Interviewer: What surface does the binder cover on this target, a nitroreductase family deazaflavin-dependent oxidoreductase from a Chloroflexota bacterium?

The target sequence is: MMRSVYRSRIYRSWVPPLLRFFGPLHVRLYRALGGRLVGHLAQGGMPVLLLTTIGRSTRRERTRPIGFVPDGESWLVVGSNGALPRDPGWISNIRAHPSVFVELGRGRLAAHAAILQGPERERAWRTVASRYRFFETYQSAVRRELPLVRLRANPVS

The starting minibinder, 66 residues long, is: DKILSKMLEKFLLKFLDELLKSSKDPETQKKIRKMQKEVVKTFSSNDNIAEKLIAVIKVLGFFFPQ

Modelled complex:
Amino acid sequence: MMRSVYRSRIYRSWVPPLLRFFGPLHVRLYRALGGRLVGHLAQGGMPVLLLTTIGRSTRRERTRPIGFVPDGESWLVVGSNGALPRDPGWISNIRAHPSVFVELGRGRLAAHAAILQGPERERAWRTVASRYRFFETYQSAVRRELPLVRLRANPVS
Amino acid sequence: DKILSKMLEKFLLKFLDELLKSSKDPETQKKIRKMQKEVVKTFSSNDNIAEKLIAVIKVLGFFFPQ
């Protein structure tokens, strides 16, 4: 079971530098290919969007590739951080500045990020975990509750 | 190029081997061995560095789907 891998010292020591190095490469390839070839995760074929947040302390844009689940007119994303013990940095960024950008293939949409709580989180978690069961393994591997975020495109007005 | 490709392959295989050594679960071991085979296959059958970089991202995406 992958739980023991995610909790292992080897995984937790190697993964942060891997994500730091290859994350920006993934963003560059995603944009260059318009989301083709690298727009889905190997696990379950989960589709990927690019999430751009404003850095809490730097006030600069930070872009990350994140797997998502469509839910009506919005997108659900999980702050899994590869099942590492701490939340990903973009969680603190959206708490400080919930106005974000989303890229789905080509083009960039202004959106609002809401960290879900209570019954709404519970329902959204069932949607995500029923579609991608590996999220239950992630949750079992860490003490923190994985943050669940709803991204909703801003009205064009 | 051949040097970058060789370094990426060795790095991925070493990472997967270390995970394999730390795994006690036969089902997990089977998944890791399958990934090792896919890395070897990709790096032996392709000359395109972009395809190898895509393979790296897919292997990492298996572990970190965000």

Designer: It covers the helices near the target's N-terminus, rich in aromatic and aliphatic side chains, and nearby loops. Every structure and outcome here is a computed prediction, with no experimental test behind it.

Interviewer: The first candidate has the replacement F15R in the binder's first helix. What does Phe15 touch, and what happens?

Designer: The starting binder has no reliable placement, so its contacts are unknown. The candidate comes out behind in the prediction. It cannot be placed either, leaving the loss unexplained.

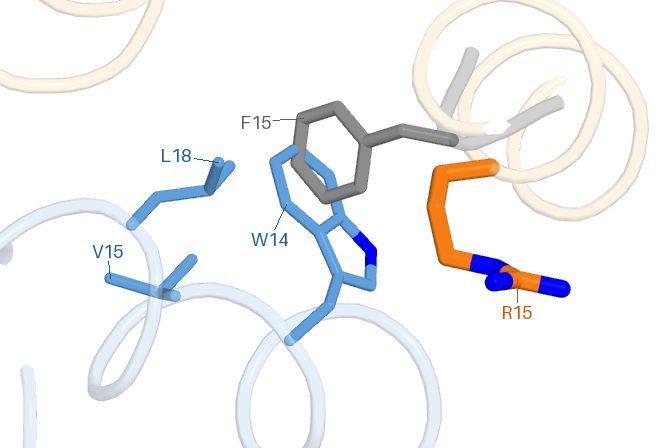
F15R is shown near target Trp14, Val15 and Leu18, with the old side chain gray, the new one orange and target residues blue. Throughout, dashed lines are the polar contacts of just the one model drawn; only those that persist from model to model count as bonds in the text.

Interviewer: What about F11M, in the same helix, where the old contacts are equally uncertain?

Designer: The modelled interface improves, and this becomes the parent sequence, on which candidates are built until one beats it. The binder now has a defined position, with Met11 against target Leu18 and Phe22. Flexible methionine may fit there better than a rigid ring.

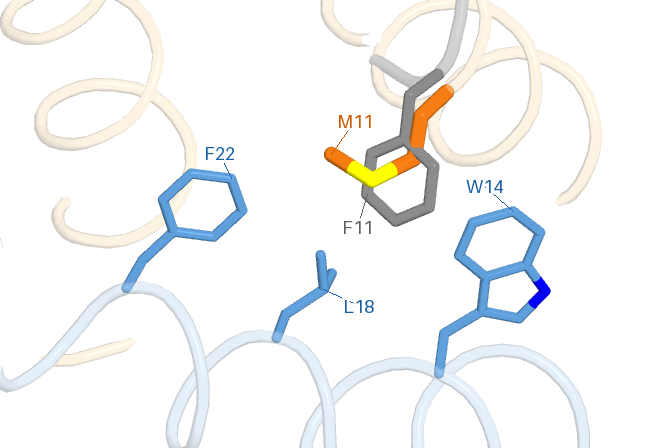
F11M is shown with target Trp14, Leu18 and Phe22.

Interviewer: And K14D+G61I+F64V? Binder Lys14 lies against target Trp14, Gly61 grazes target Leu41 and Gln43, and Phe64 meets target Tyr11, Val15, Leu19 and Gly82.

Designer: It is less likely to bind, by the model, and its placement becomes uncertain. Isoleucine may crowd the target loop, or valine may underfill the space the ring leaves.

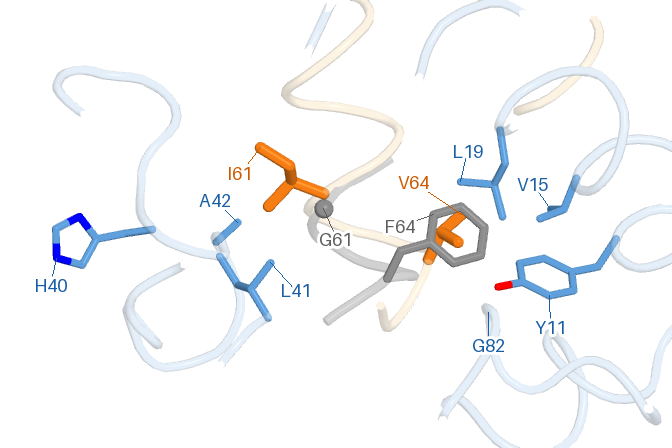
F64V and G61I appear with target Tyr11, Val15, Leu19 and Leu41.

Interviewer: How does F15V+L53F+F62S fare? Binder Phe15 rests on target Trp14 and Leu18, Leu53 on target Leu25, and Phe62's backbone hydrogen-bonds to target Gln43.

Designer: The modelled interface deteriorates, leaving no dependable contacts to inspect. Losing the broad ring at position 15 could matter, but its effect isn't isolated.

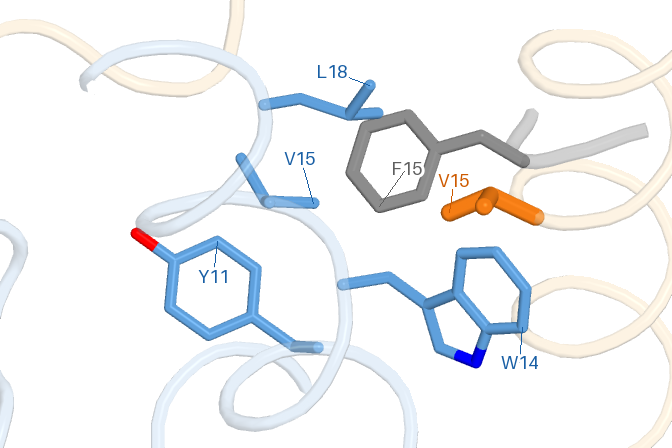
F15V is drawn with target Trp14 and Leu18.

Interviewer: Take E18D+L19E+L53M. Binder Glu18 touches target Ile10, binder Leu19 touches target Val5 and Tyr11, and Leu53 meets target Leu25.

Designer: This is predicted to be severely damaging, and the binder loses its defined position. A charge replacing leucine against nonpolar groups is a plausible cause, though the other replacements could contribute.

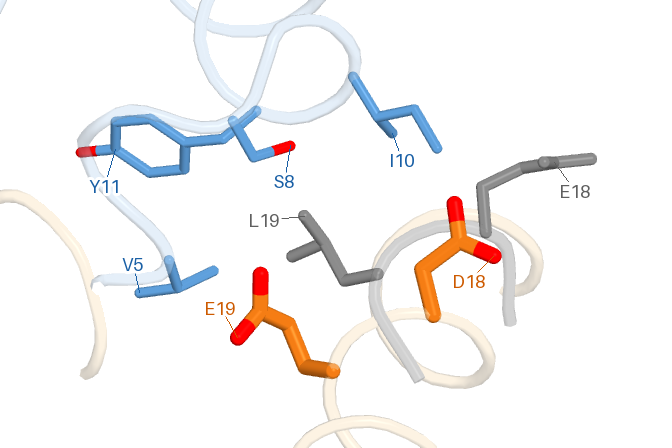
L19E and E18D appear with target Val5, Ile10 and Tyr11.

Interviewer: What of F15W+V56Q+F63L? Binder Phe15 covers target Trp14 and Leu18, and Val56 touches target Phe22. Phe63 meets target Met2 and Tyr11, its backbone hydrogen-bonding to target Tyr138.

Designer: The modelled interaction gets weaker, with no trustworthy placement. Reshaping several hydrophobic contacts together may spoil the fit.

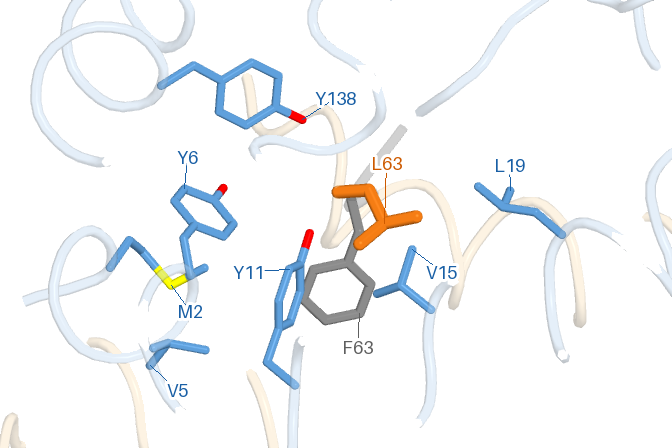
F63L is shown with target Met2, Tyr11 and Tyr138.

Interviewer: Next is E18Y+S22D+D25V. Binder Glu18 contacts target Ile10, Ser22 brushes target Ser8, and Asp25 touches target Met1 and hydrogen-bonds to its backbone.

Designer: It is predicted to be tolerated, without gain, so the parent sequence stays. Tyr18 reaches target Ile10 and Trp14, and Asp22 also meets Ile10, but Val25 loses the hydrogen bond. Gains and losses may cancel.

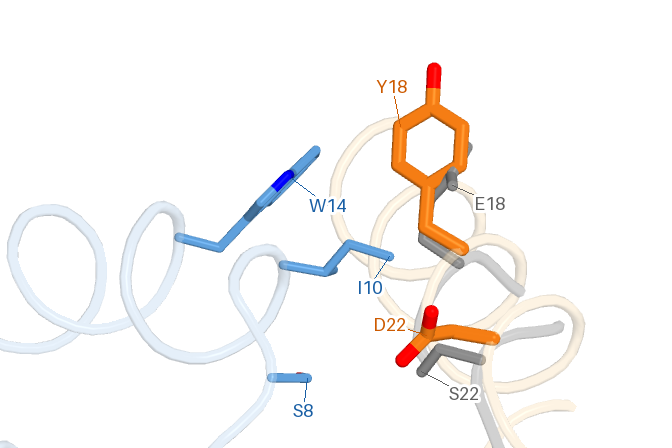
E18Y and S22D appear with target Ser8, Ile10 and Trp14.

Interviewer: And S22V+I57L+Q66Y? Binder Ser22 skims target Ser8, Ile57 rests on target His26, and terminal Gln66 makes only glancing contacts, including target Leu19 and Pro65.

Designer: That comes out ahead in the prediction, and all three are kept. Val22 settles against target Val5 and Ser8, Leu57 against target Phe22 and His26, and Tyr66 against target Leu19, Leu41 and Pro65. Fuller nonpolar packing probably helps, though no single replacement can take the credit.

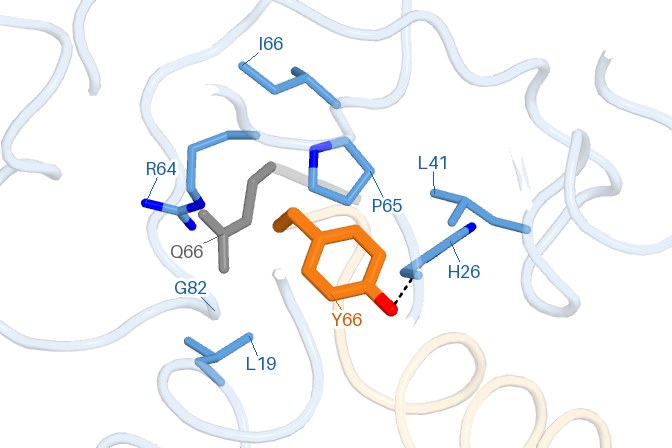
Q66Y is drawn with target Leu19, His26, Leu41 and Pro65.

Interviewer: What does E18D do alone, shortening the binder glutamate that touches target Ile10?

Designer: The modelled interaction gets stronger, so it joins the parent sequence. Asp18 keeps that contact and adds a hydrogen bond to target Trp14, presumably because the shorter chain positions its carboxylate near the indole NH. The same replacement appeared in an earlier losing combination, which shows how a group can hide a useful change.

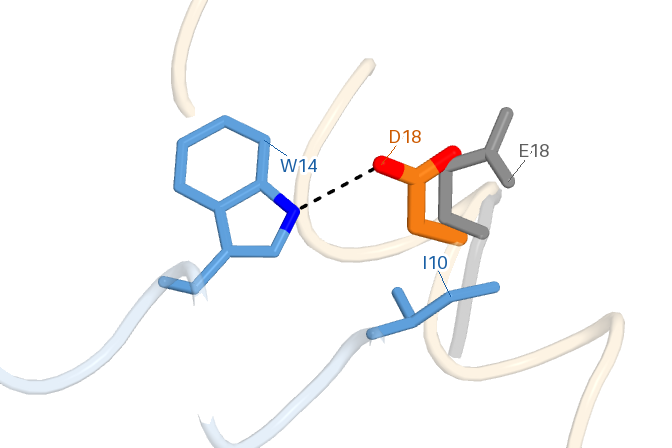
E18D is shown with target Ile10 and Trp14.

Interviewer: How about K24T, in the loop after the binder's first helix, where lysine leans on target Ser4?

Designer: The prediction is essentially unchanged, and lysine stays. Thr24 keeps the contact and hydrogen-bonds to that serine, but such a bond may offer little over bonding to water.

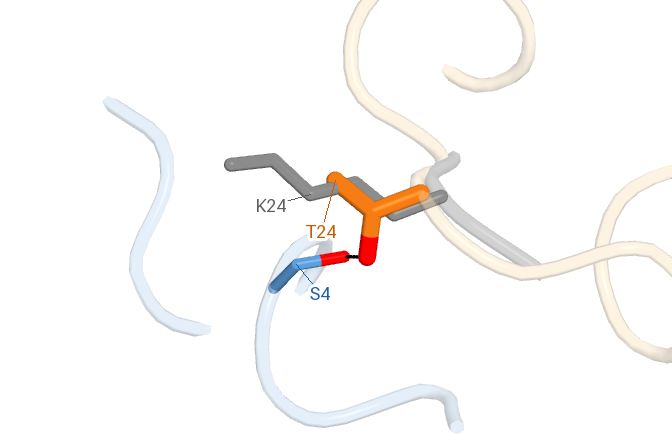
K24T appears beside target Ser4.

Interviewer: Consider V22G+F62Y+P65L. Binder Val22 contacts target Val5, Ser8 and Ile10, its backbone hydrogen-bonding to target Ser4. Phe62 grazes target Ala42 and Gln43, and binder Pro65 meets target Tyr138.

Designer: The candidate is less likely to bind, by the model. Tyr62 engages target Gln43 and Leu65 reaches a hydrophobic cluster including target Phe134 and Phe135, but Gly22 retains almost no contact. That loss, or greater backbone flexibility, may outweigh the additions.

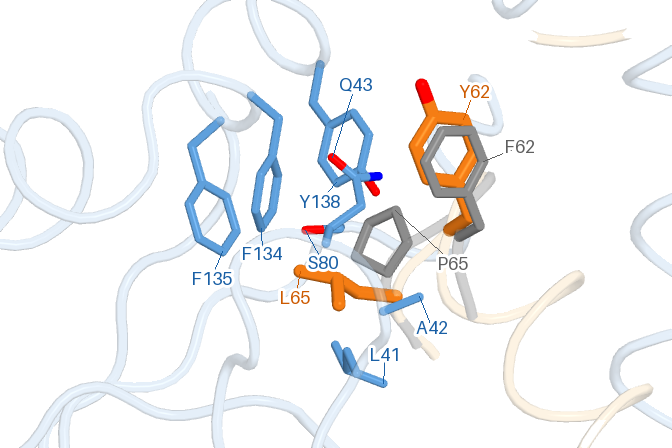
P65L and F62Y appear with target Gln43, Phe134, Phe135 and Tyr138.

Interviewer: What happens with M11L+D18P+F64Y? Binder Met11 touches target Trp14 and Phe22, Asp18 bonds to that tryptophan, and Phe64 meets target Tyr11, Val15, Leu18, Leu19 and Gly82.

Designer: The modelled interface deteriorates sharply. Leu11 still packs, and Tyr64 hydrogen-bonds to target Asn81 while leaving target Tyr11 and Leu18. Pro18 loses the tryptophan bond and may distort the first helix, making it a likely contributor.

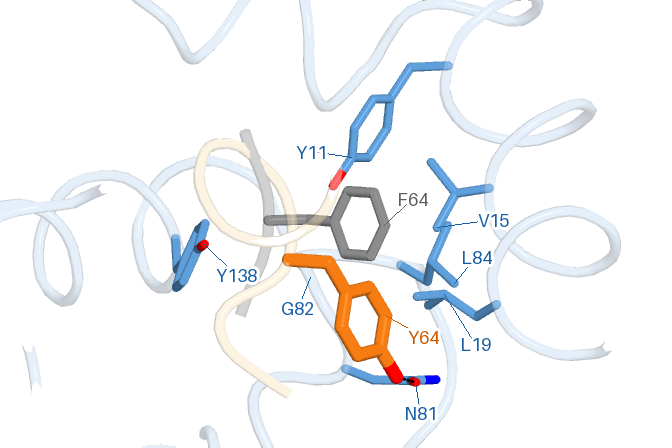
F64Y is drawn with target Tyr11, Val15, Leu19 and Asn81.

Interviewer: And S23A+V56G+F64I? Binder Ser23 brushes target Ser4 and Val5, Val56 lies on target Phe22, and Phe64 occupies that same patch around target Val15.

Designer: This set is predicted to be advantageous and is carried forward. Ile64 holds target Tyr11, Val15 and Leu18, while Ala23 and Gly56 make little contact. Binder Leu57 gains packing, and Gly61 forms a backbone-to-backbone hydrogen bond with target Gln43. Smaller side chains may let the third helix settle closer.

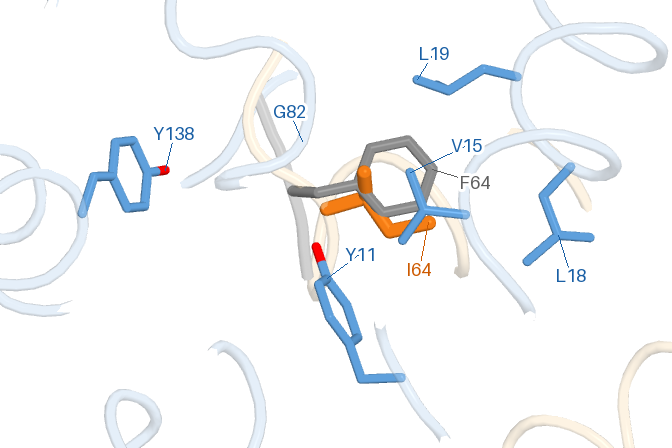
F64I is shown with target Tyr11, Val15 and Leu18.

Interviewer: What about L4F+T28D+G61S? Binder Leu4 has no consistent partner, Thr28 skims target Met1 and Met2, and Gly61 has that backbone bond.

Designer: It is more likely to bind, by the model, and becomes the parent sequence. Phe4 reaches target Phe21. Asp28 lies against both methionines and hydrogen-bonds to the target Met2 backbone. Ser61 keeps the existing bond, touches target Leu41 and bonds to the target Ala42 backbone. Short polar groups probably suit these accessible stretches of backbone, though the new ring may contribute too.

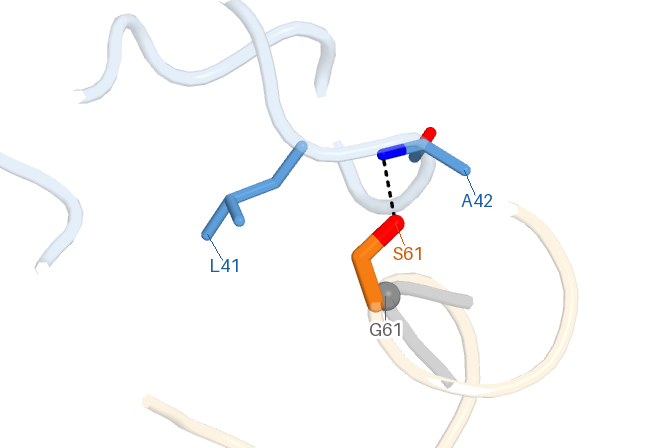
G61S appears with target Leu41 and Ala42.

Interviewer: How does L57K fare, where the binder's leucine rests on target Phe22 and His26?

Designer: The modelled interaction weakens. Lys57 touches target His26 and Val38 and hydrogen-bonds to the target His40 backbone. However, both it and binder Leu12 lose target Phe22, and Ser61 loses its bond to target Gln43. The new polar contact apparently cannot repay those losses.

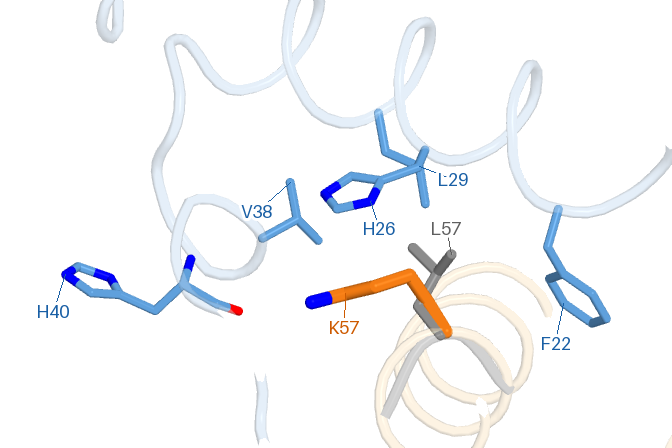
L57K is drawn with target Phe22, His26, Val38 and His40.

Interviewer: Take K14Y+A23V+I54W. Binder Lys14 lies on target Trp14, Ala23 grazes target Ser4 and Val5, and Ile54 grazes target Leu29 and Val38.

Designer: It comes out far behind in the prediction. Tyr14 keeps the tryptophan contact and Trp54 reaches target Leu37 and Val38, but binder Val22, Lys24 and Asp28 lose interactions with the target's N-terminal segment. Added bulk may shift the binder away from it.

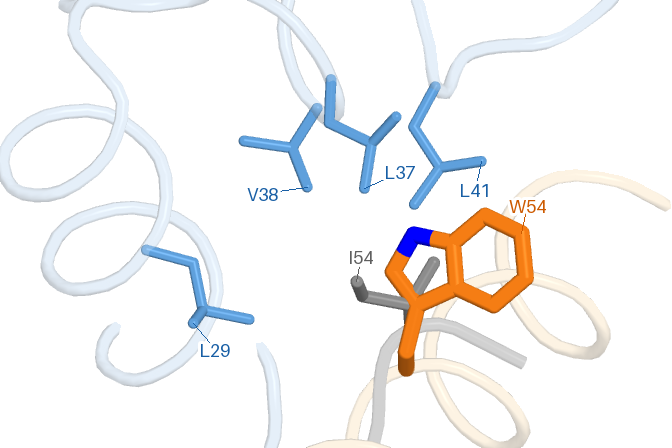
I54W is shown with target Leu29, Leu37 and Val38.

Interviewer: And M7G+L19V+F63V? Binder Met7 has no regular contact, binder Leu19 touches target Tyr11, and Phe63 meets target Met2, its backbone bonding to target Tyr6.

Designer: The modelled interface holds level, so the parent sequence stays. Val19 switches to target Val5, and Val63 meets target Tyr11 while keeping the backbone bond. Smaller hydrophobic residues seem able to find alternative partners here.

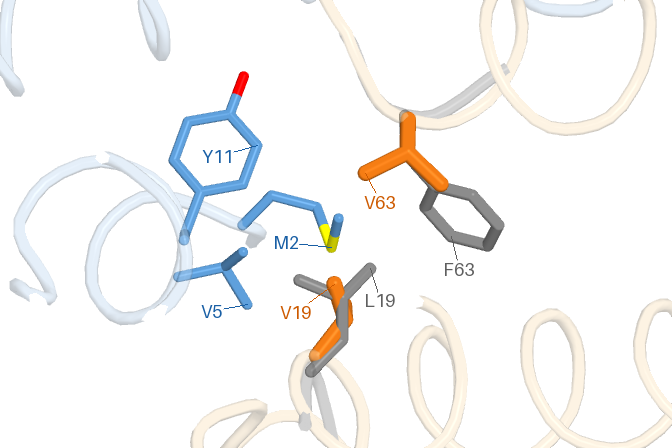
F63V and L19V appear with target Met2, Val5 and Tyr11.

Interviewer: What of L19V+N48S+L53Q? Binder Leu19 again starts on target Tyr11, Asn48 has no lasting contact, and Leu53 touches target Leu25.

Designer: These are predicted to be tolerated, but bring no advantage and aren't kept. Val19 again meets target Val5, and Gln53 still touches target Leu25, perhaps using its methylene groups while its amide stays in water.

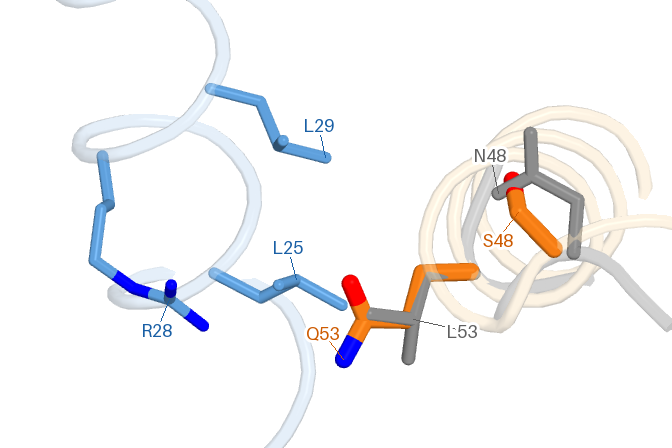
L53Q and N48S appear with target Leu25, Arg28 and Leu29.

Interviewer: How about L19F+K24E+D28A? Binder Leu19 contacts target Tyr11, Lys24 contacts target Ser4, and Asp28 holds target Met1 and Met2.

Designer: The modelled interaction gets much weaker. Phe19 reaches target Tyr11 and Trp14, but Glu24 and Ala28 hardly make contact, and hydrogen bonds to target Met2 and Ser4 disappear. A loosened hold on the target's N-terminus is again a plausible cause.

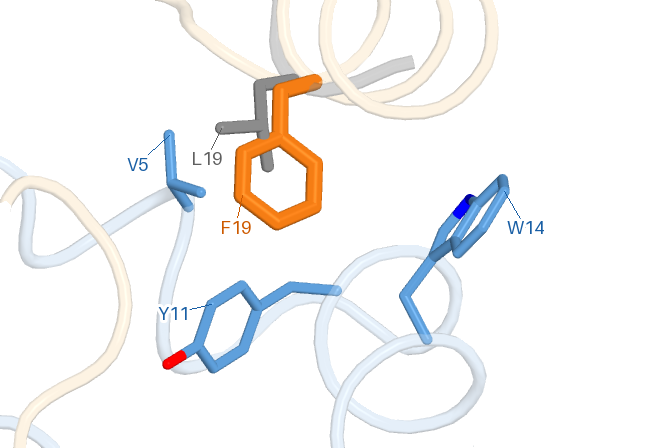
L19F is drawn with target Val5, Tyr11 and Trp14.

Interviewer: Which design is best overall?

Designer: The one carrying L4F+F11M+E18D+S22V+S23A+T28D+V56G+I57L+G61S+F64I+Q66Y. It comes out far ahead of the start in the prediction, with a confidently modelled interface.

Its sequence is: DKIFSKMLEKMLLKFLDDLLKVAKDPEDQKKIRKMQKEVVKTFSSNDNIAEKLIAGLKVLSFFIPY

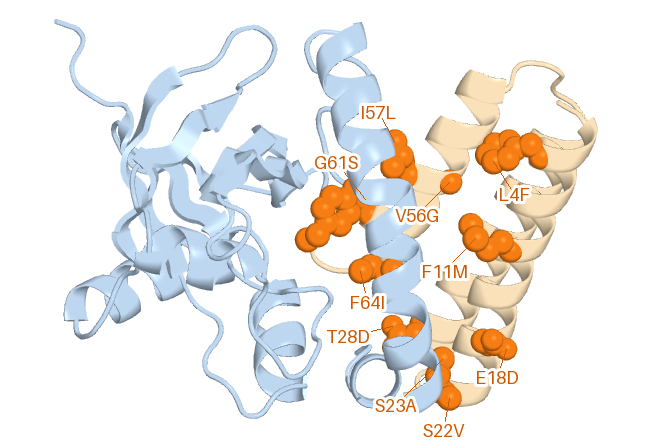
The whole final complex shows the target pale blue, the binder pale orange and side chains differing from the start as orange spheres.

Interviewer: So what does this target want from a binder?

Designer: The predictions favor hydrophobic coverage of its helices. From the binder's first helix, Phe4, Met11, Leu12 and Phe15 cover target Trp14, Leu18, Phe21 and Phe22. From the third helix and tail, Leu57, Leu60 and Ile64 cover the patch running from target Tyr11 to His26.

Around that core, they favor short hydrogen-bonding side chains: Asp18 for target Trp14, Asp28 for the target Met2 backbone, and Ser61 for the target Ala42 backbone. Binder Val22 holds the target's N-terminal segment, while binder Pro65 and Tyr66 make backbone bonds to target Gly82 and Gly67. Among the retained replacements, only F11M and E18D show their predicted benefit alone.

The predictions disfavor lysine at binder position 57. Less certainly, since the changes come in groups, they disfavor proline at 18, a charge or large ring at 19, and changes that loosen the target's N-terminus. Extra contacts elsewhere seem a poor trade for that hold or for the hydrophobic core.